Researcher: A glycine sits in an exposed strand of our target, a DUF4304 domain-containing protein from Herbaspirillum, where a minibinder lays its own strand alongside.

The target sequence is MIEKTKFKKIFGEVFSGSGFAKKGQRWLLPGKDAIVVVNLQKSDFAEKFYVNIGIWLRALGESEFPQENHCQIQVRLGSLFAEHVSLIDKACSLELAEQSDIDELLTILRERLVPFCRLSLTLEGLRQHAEAKLFVGALIFKQARDLLEIA

The starting binder is DEADRLFDFLALLERNEEAYAALKGNPVYNKYRRLKQKLGADSYEALKKELSPEEIEELRRILAERGIEIIQ

A model of the two together, with the target as the first chain:
Amino acid sequence: MIEKTKFKKIFGEVFSGSGFAKKGQRWLLPGKDAIVVVNLQKSDFAEKFYVNIGIWLRALGESEFPQENHCQIQVRLGSLFAEHVSLIDKACSLELAEQSDIDELLTILRERLVPFCRLSLTLEGLRQHAEAKLFVGALIFKQARDLLEIA
Amino acid sequence: DEADRLFDFLALLERNEEAYAALKGNPVYNKYRRLKQKLGADSYEALKKELSPEEIEELRRILAERGIEIIQ
Repeated sequence: MIEKTKFKKIFGEVFSGSGFAKKGQRWLLPGKDAIVVVNLQKSDFAEKFYVNIGIWLRALGESEFPQENHCQIQVRLGSLFAEHVSLIDKACSLELAEQSDIDELLTILRERLVPFCRLSLTLEGLRQHAEAKLFVGALIFKQARDLLEIA
Repeated sequence: DEADRLFDFLALLERNEEAYAALKGNPVYNKYRRLKQKLGADSYEALKKELSPEEIEELRRILAERGIEIIQ
């Protein structure tokens, strides 16, 4: 069990320490071709969080602080790293999470998610992600699919 | 699976006021909302049993009319 405020703080420190700018419950990483947005979404039905990632393609519109659900590419952390989905779900469930679960989540964020976000800042990096099938199951706007040449 | 992804992203899009307004009037979307509330947040398998393949495809069409797709 962990308090909501403590979870948010520990989670956010990963991104603040990795060069993301905080805006409310969003952490943003601006780049050459894209802005990456990481968001914590509180469940309406349980004491748990969802980790959402949005990628705003600058060629498709101007925005300085996009919301993740306005981004042309949207994916949840558990979908992005499906081999870790059970751990991610447990670590983000405030009543169930143990400290070891949270420590493993932070490792995934630092070692997997942050590098993913950095590579997502250019069209070339995004195309590499697409070729590696990392966007399977992601929500994408047609204009972004066309720009990235995703089949 | 694809239906689970769709339901997750419908929940995300509901938080956008313009997107919600576009979805709110559709009878299948309204049925989805009622079922989700009745069955709870983690009942996507139950939602798939209560929504026909035709109804799920209608939700996809609503998003597709806005140019929004799920990568397969």

Modeller: That glycine is target G137. The binder's strand pairs with the backbone there, while its first helix lies across target N52, R76 and L139. Every structure here is a computed model, and every outcome a prediction. Each variant is compared with the parent, the best design so far, and its mutations are dropped unless I say otherwise.

Researcher: With I to R at position 71, is the binder stronger or weaker than the parent?

Modeller: Much weaker, by prediction. Binder I71 rests against target F135, V136 and I140, and its backbone hydrogen-bonds to G137 and A138. With arginine, no reliable complex emerges. A long, charged side chain probably suits that hydrophobic patch poorly.

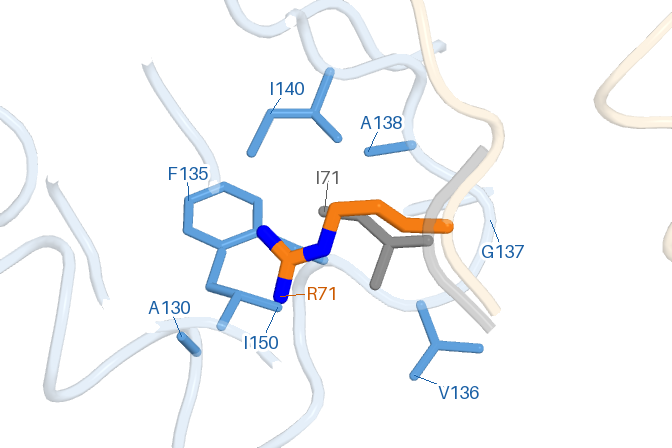
Position 71, I (gray) to R (orange), overlaid on the parent's pose near target F135, V136 and I140 (blue). Each close-up shows one of several predicted models, with close polar atoms joined by dashes; the discussion ignores those that don't recur across predictions.

Researcher: How would you call N to M at position 16 with D to E at position 42?

Modeller: Far weaker in the model, with no dependable pose. Binder loop residue N16 hydrogen-bonds to target H70, while D42 only grazes target Y50. Methionine lacks asparagine's polar amide, a plausible cause, though either mutation could contribute.

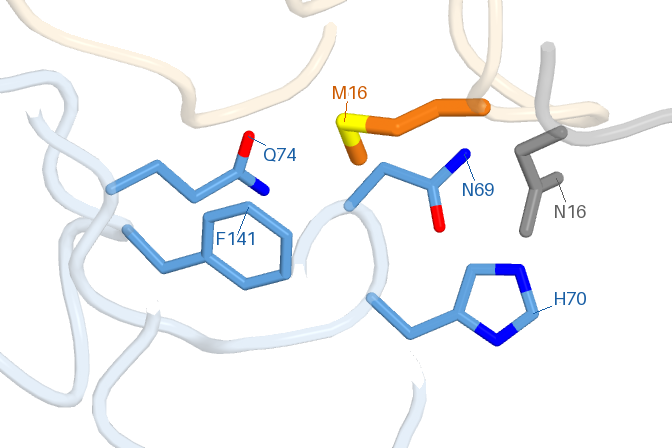
N to M at position 16, near target N69 and H70.

Researcher: Is L to V at position 12 with I to K at position 71 favourable or unfavourable?

Modeller: Predicted to be very unfavourable, and the docking becomes uncertain. Valine shortens the helix side chain that reaches target N52, and lysine again brings charge to the hydrophobic patch. Their effects can't be separated.

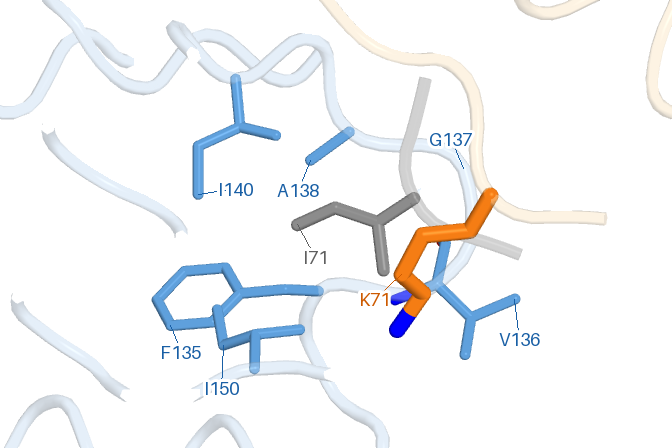
I to K at position 71, overlaid on the parent's pose near target F135 and I140.

Researcher: Suppose we introduce R to E at position 5 and L to Q at position 12. What happens?

Modeller: Binding is expected to weaken sharply, without a trustworthy pose. In the parent's first helix, R5 lies against target G137 and L12 against N52. Reversing the former's charge or making the latter polar could each disturb the helix's seating.

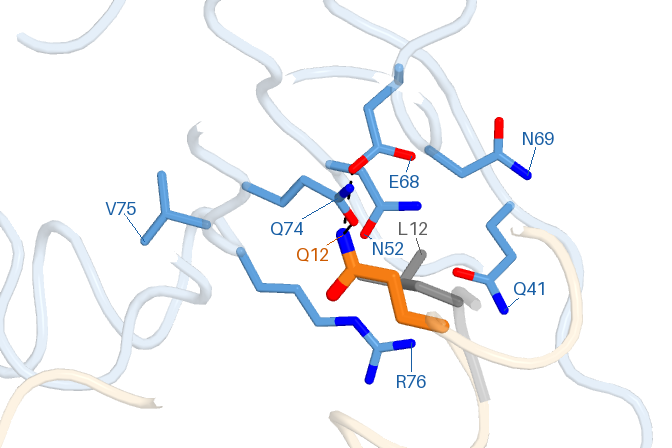
L to Q at position 12, among target N52, N69 and Q74.

Researcher: Is I to E at position 71 stronger or weaker than the parent?

Modeller: Predicted weaker, though less severely than with arginine. The complex is again uncertain. Apparently the patch around target F135 and I140 disfavours charge of either sign.

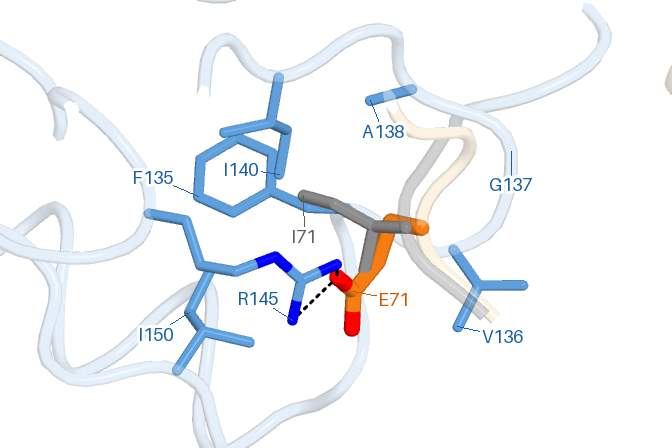
I to E at position 71, near target F135, V136 and I140.

Researcher: What is your call on F to Y at position 9 with L to R at position 13?

Modeller: Weaker, as modelled. Tyrosine keeps phenylalanine's contact with target L139, and arginine hydrogen-bonds to target Q74, which leucine only brushed. However, binder L12 loses its packing against N52, and binder N16 against H70. The new bond may come at the cost of the helix's fit.

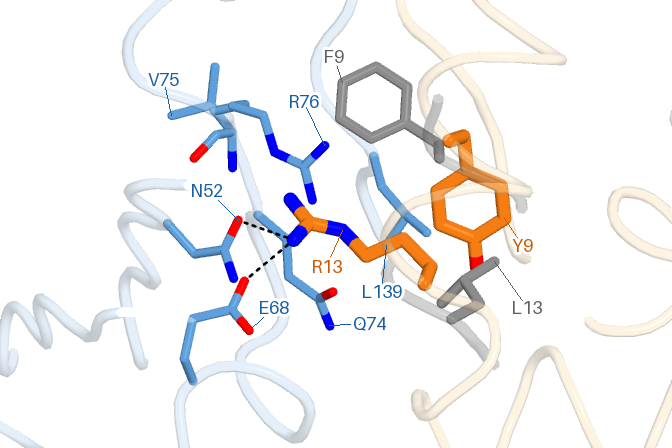
F to Y at position 9 and L to R at position 13, with the parent overlaid on the new pose, near target Q74 and L139.

Researcher: Is E to Q at position 69 favourable?

Modeller: Unfavourable, the prediction says, with no settled pose. Binder E69 pairs its backbone with target I140 and forms a salt bridge with R145. Glutamine is similar in size but neutral, which suggests the charge matters.

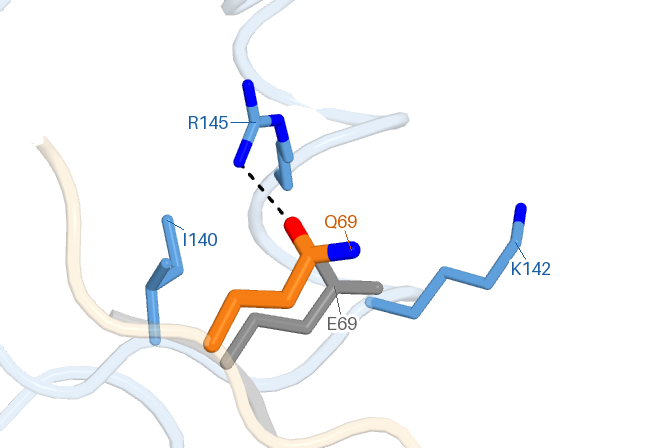
E to Q at position 69, near target I140 and R145.

Researcher: Suppose we make G to F at position 67 and I to Y at position 70.

Modeller: Predicted binding falls steeply, and the binder can't be placed reliably. Its G67, just before the strand, makes a backbone hydrogen bond with target K142, and its I70 lies against G137. Either aromatic ring might disrupt the strand pairing.

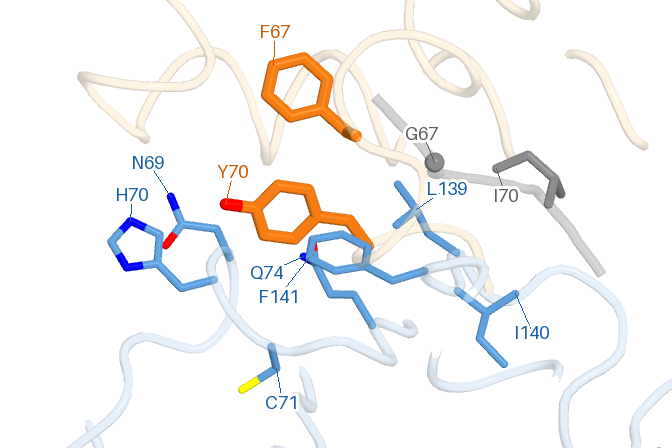
G to F at position 67 and I to Y at position 70, overlaid on the parent's pose near target L139 and F141.

Researcher: And G to Q at position 67 alone, stronger or weaker?

Modeller: Weaker in the prediction, again without a clear pose. Glycine permits backbone angles that other residues resist, so the loop may need it to meet target K142.

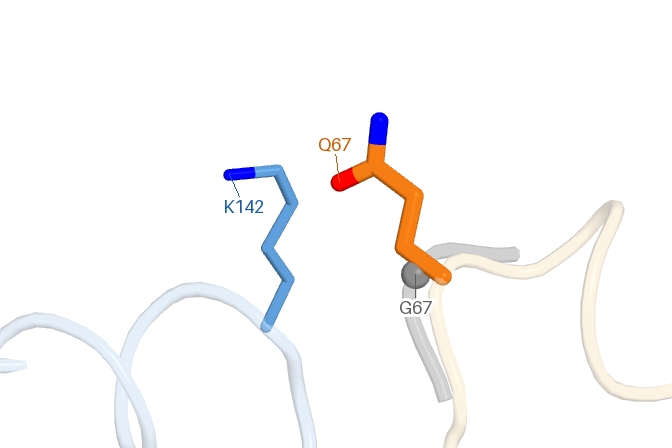
G to Q at position 67, beside target K142.

Researcher: How would you call E to H at position 2 with A to S at position 41?

Modeller: Much stronger, by prediction, and this becomes the parent. Neither residue at position 2 holds a steady contact here, and serine touches target F45 less than alanine did. Binder D42 now lies against F45 and binder D8 gains a hydrogen bond involving backbone with R76, while L12 leaves N52. These shifts don't readily explain so large a gain.

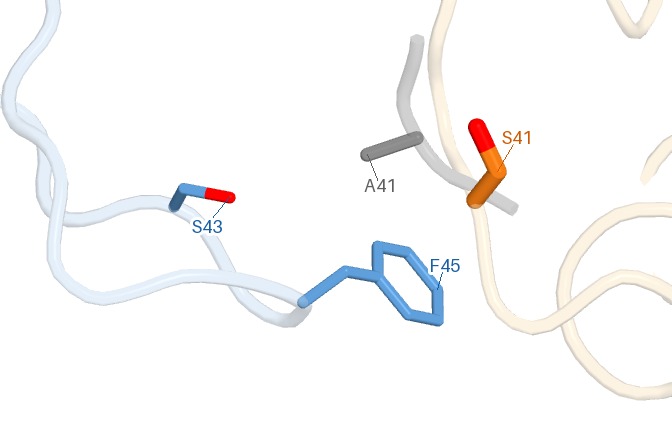
A to S at position 41, near target S43 and F45.

Researcher: Is S to D at position 41 with E to H at position 69 favourable or unfavourable?

Modeller: Strongly unfavourable in the model. Aspartate adds hydrogen bonds to target S43 and Y50 and packs against F45. Histidine keeps the backbone pairing with I140 and leans on K142, but loses the R145 salt bridge. That loss fits the glutamine result, although the first helix's contacts also rearrange.

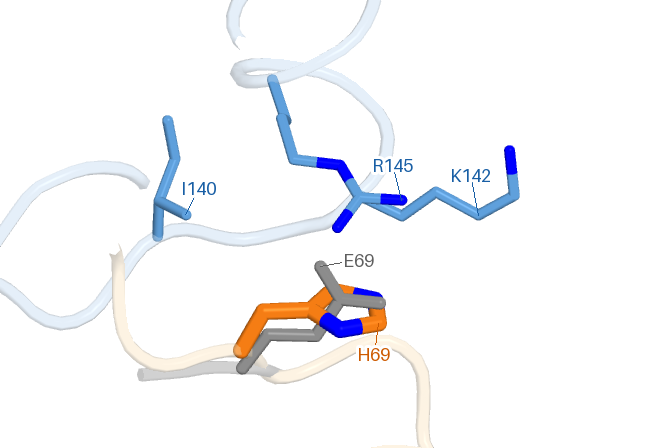
E to H at position 69, near target K142 and R145.

Researcher: What happens with G to Y at position 67 and I to M at position 71?

Modeller: Binding is expected to weaken greatly, with no convincing complex. Replacing that glycine is already costly on its own, so I can't tell how methionine itself suits the patch at target F135 and I140.

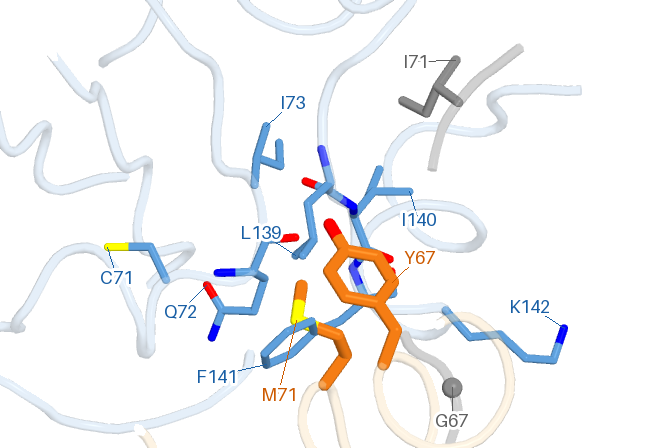
G to Y at position 67 and I to M at position 71, overlaid on the parent's pose near target I140 and K142.

Researcher: Is A to D at position 11 stronger or weaker than the parent?

Modeller: Predicted stronger, and it is carried forward. Both side chains merely graze target Q41 from the first helix, so direct contacts don't explain it. Negative charge may complement nearby target R76, but that is an inference.

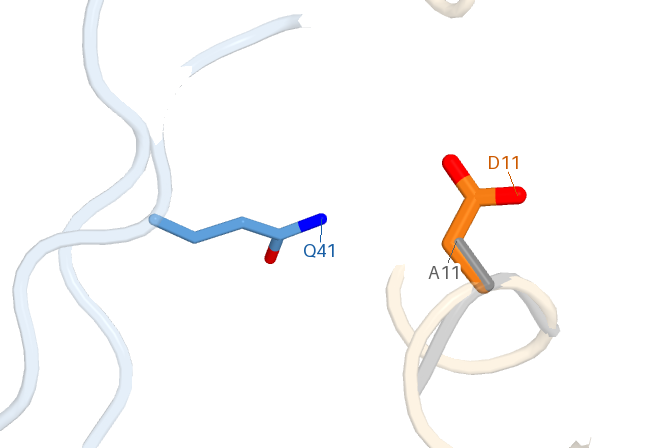
A to D at position 11, near target Q41.

Researcher: Your call on N to S at position 16?

Modeller: Far weaker, as computed. In this parent, asparagine hydrogen-bonds to the backbone of target N69. Serine is probably too short to do so. Binder L12 also loses its bond to N69, and new salt bridges from binder D11 to R76 and binder R15 to E68 don't compensate.

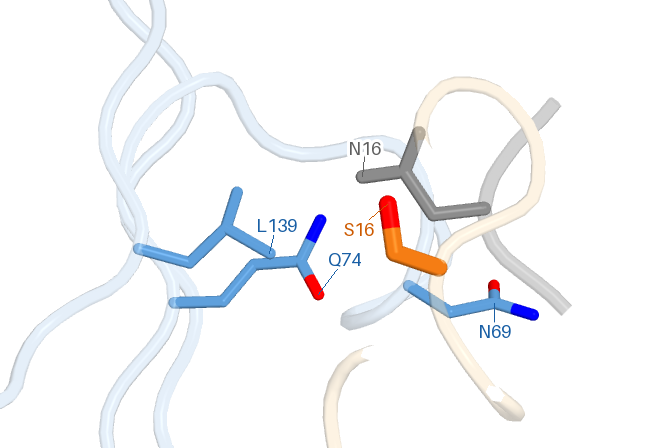
N to S at position 16, with the parent overlaid on the new pose, near target N69 and Q74.

Researcher: Is L to A at position 13 with I to V at position 71 favourable?

Modeller: Favourable in the prediction, giving a new parent. Alanine largely gives up leucine's contact with target L139. Valine keeps the backbone pairing and hydrophobic contacts, and also packs against A138 and I150. Binder D11 gains a salt bridge with R76. Smaller side chains may let the binder settle better, but neither mutation can be credited alone.

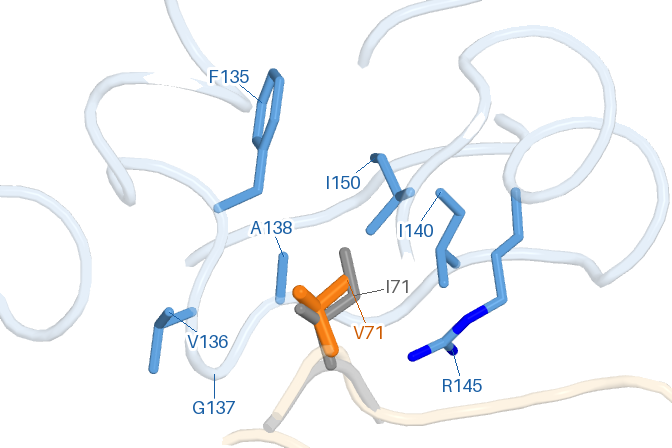
I to V at position 71, among target F135, A138, I140 and I150.

Researcher: Suppose we introduce R to F at position 15 and Q to R at position 72.

Modeller: Predicted binding drops substantially. Phenylalanine still contacts target N69 but loses arginine's salt bridge with E68 and its packing against Q41. Binder L12 also comes away from Q74 and V75. Position 72 hardly touches the target either way, so I suspect position 15.

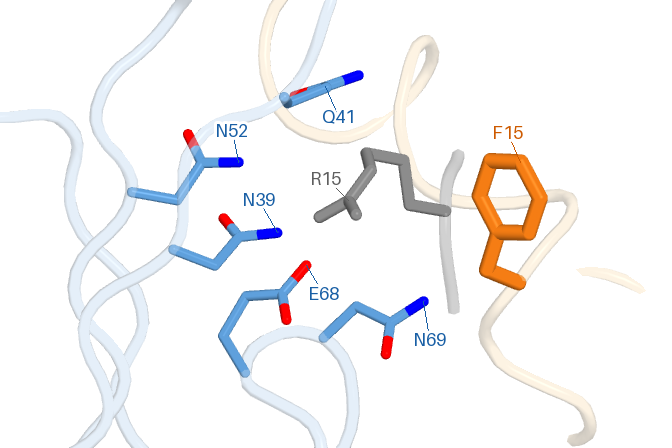
R to F at position 15, near target Q41, E68 and N69.

Researcher: Is S to T at position 52 with I to M at position 70 stronger or weaker?

Modeller: Neither. It is predicted to be about on par, so the parent stays. Binder position 52 has no lasting contact, and methionine lies against target G137 as isoleucine does, suggesting some latitude there.

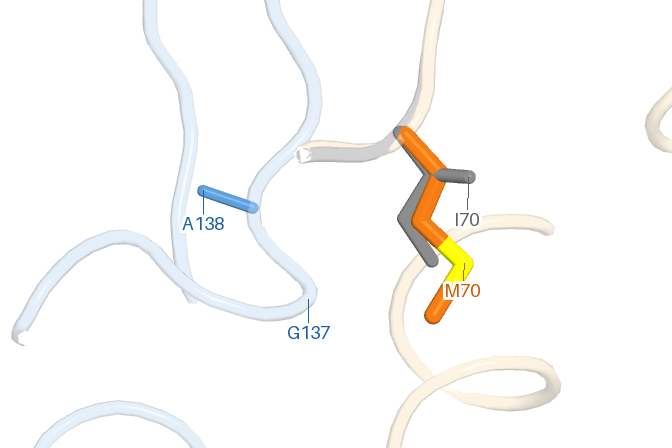
I to M at position 70, beside target G137 and A138.

Researcher: How would you call N to S at position 16 in the current parent?

Modeller: Weaker by prediction, though less drastically than before. The hydrogen bond to target N69's backbone disappears again, and a new one from binder D11 to Q41 doesn't make up for it.

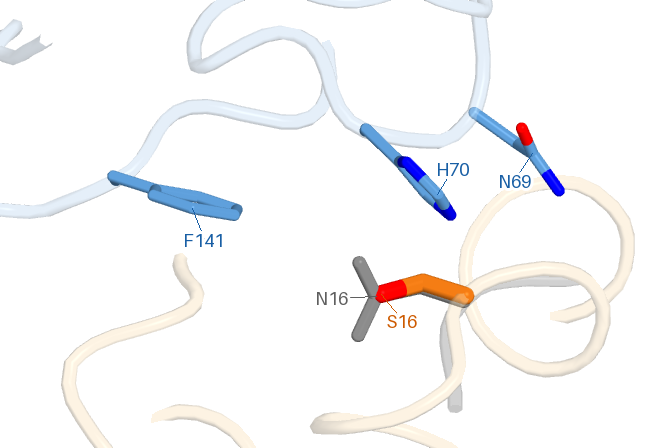
N to S at position 16, near target N69 and H70.

Researcher: Which design comes out best?

Modeller: The one carrying H2, D11, A13, S41 and V71. It has a confidently modelled interface and is predicted to bind far better than the start.

Its sequence is DHADRLFDFLDLAERNEEAYAALKGNPVYNKYRRLKQKLGSDSYEALKKELSPEEIEELRRILAERGIEIVQ

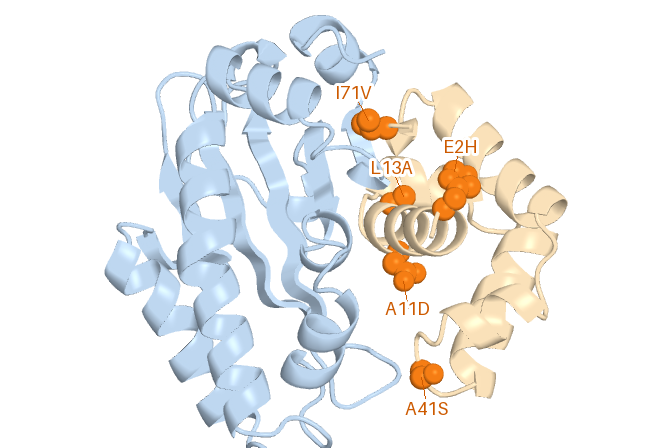
The final complex, with the target pale blue, the binder pale orange and changed side chains as orange spheres.

Researcher: What does this target want from a binder?

Modeller: The predictions favour a strand paired along target G137 to K142, entered through glycine at binder position 67. They favour glutamate at 69 facing target R145, and valine or isoleucine at 71 against F135, V136 and I140. Around the first helix, they favour asparagine at 16 reaching N69, probably arginine at 15 for E68, and aspartate at 11 near R76. Binder F9 and L12 provide packing, though neither is tested alone. They disfavour charge at 71, losing the charge at 69, replacing the glycine at 67, and shortening the side chain at 16.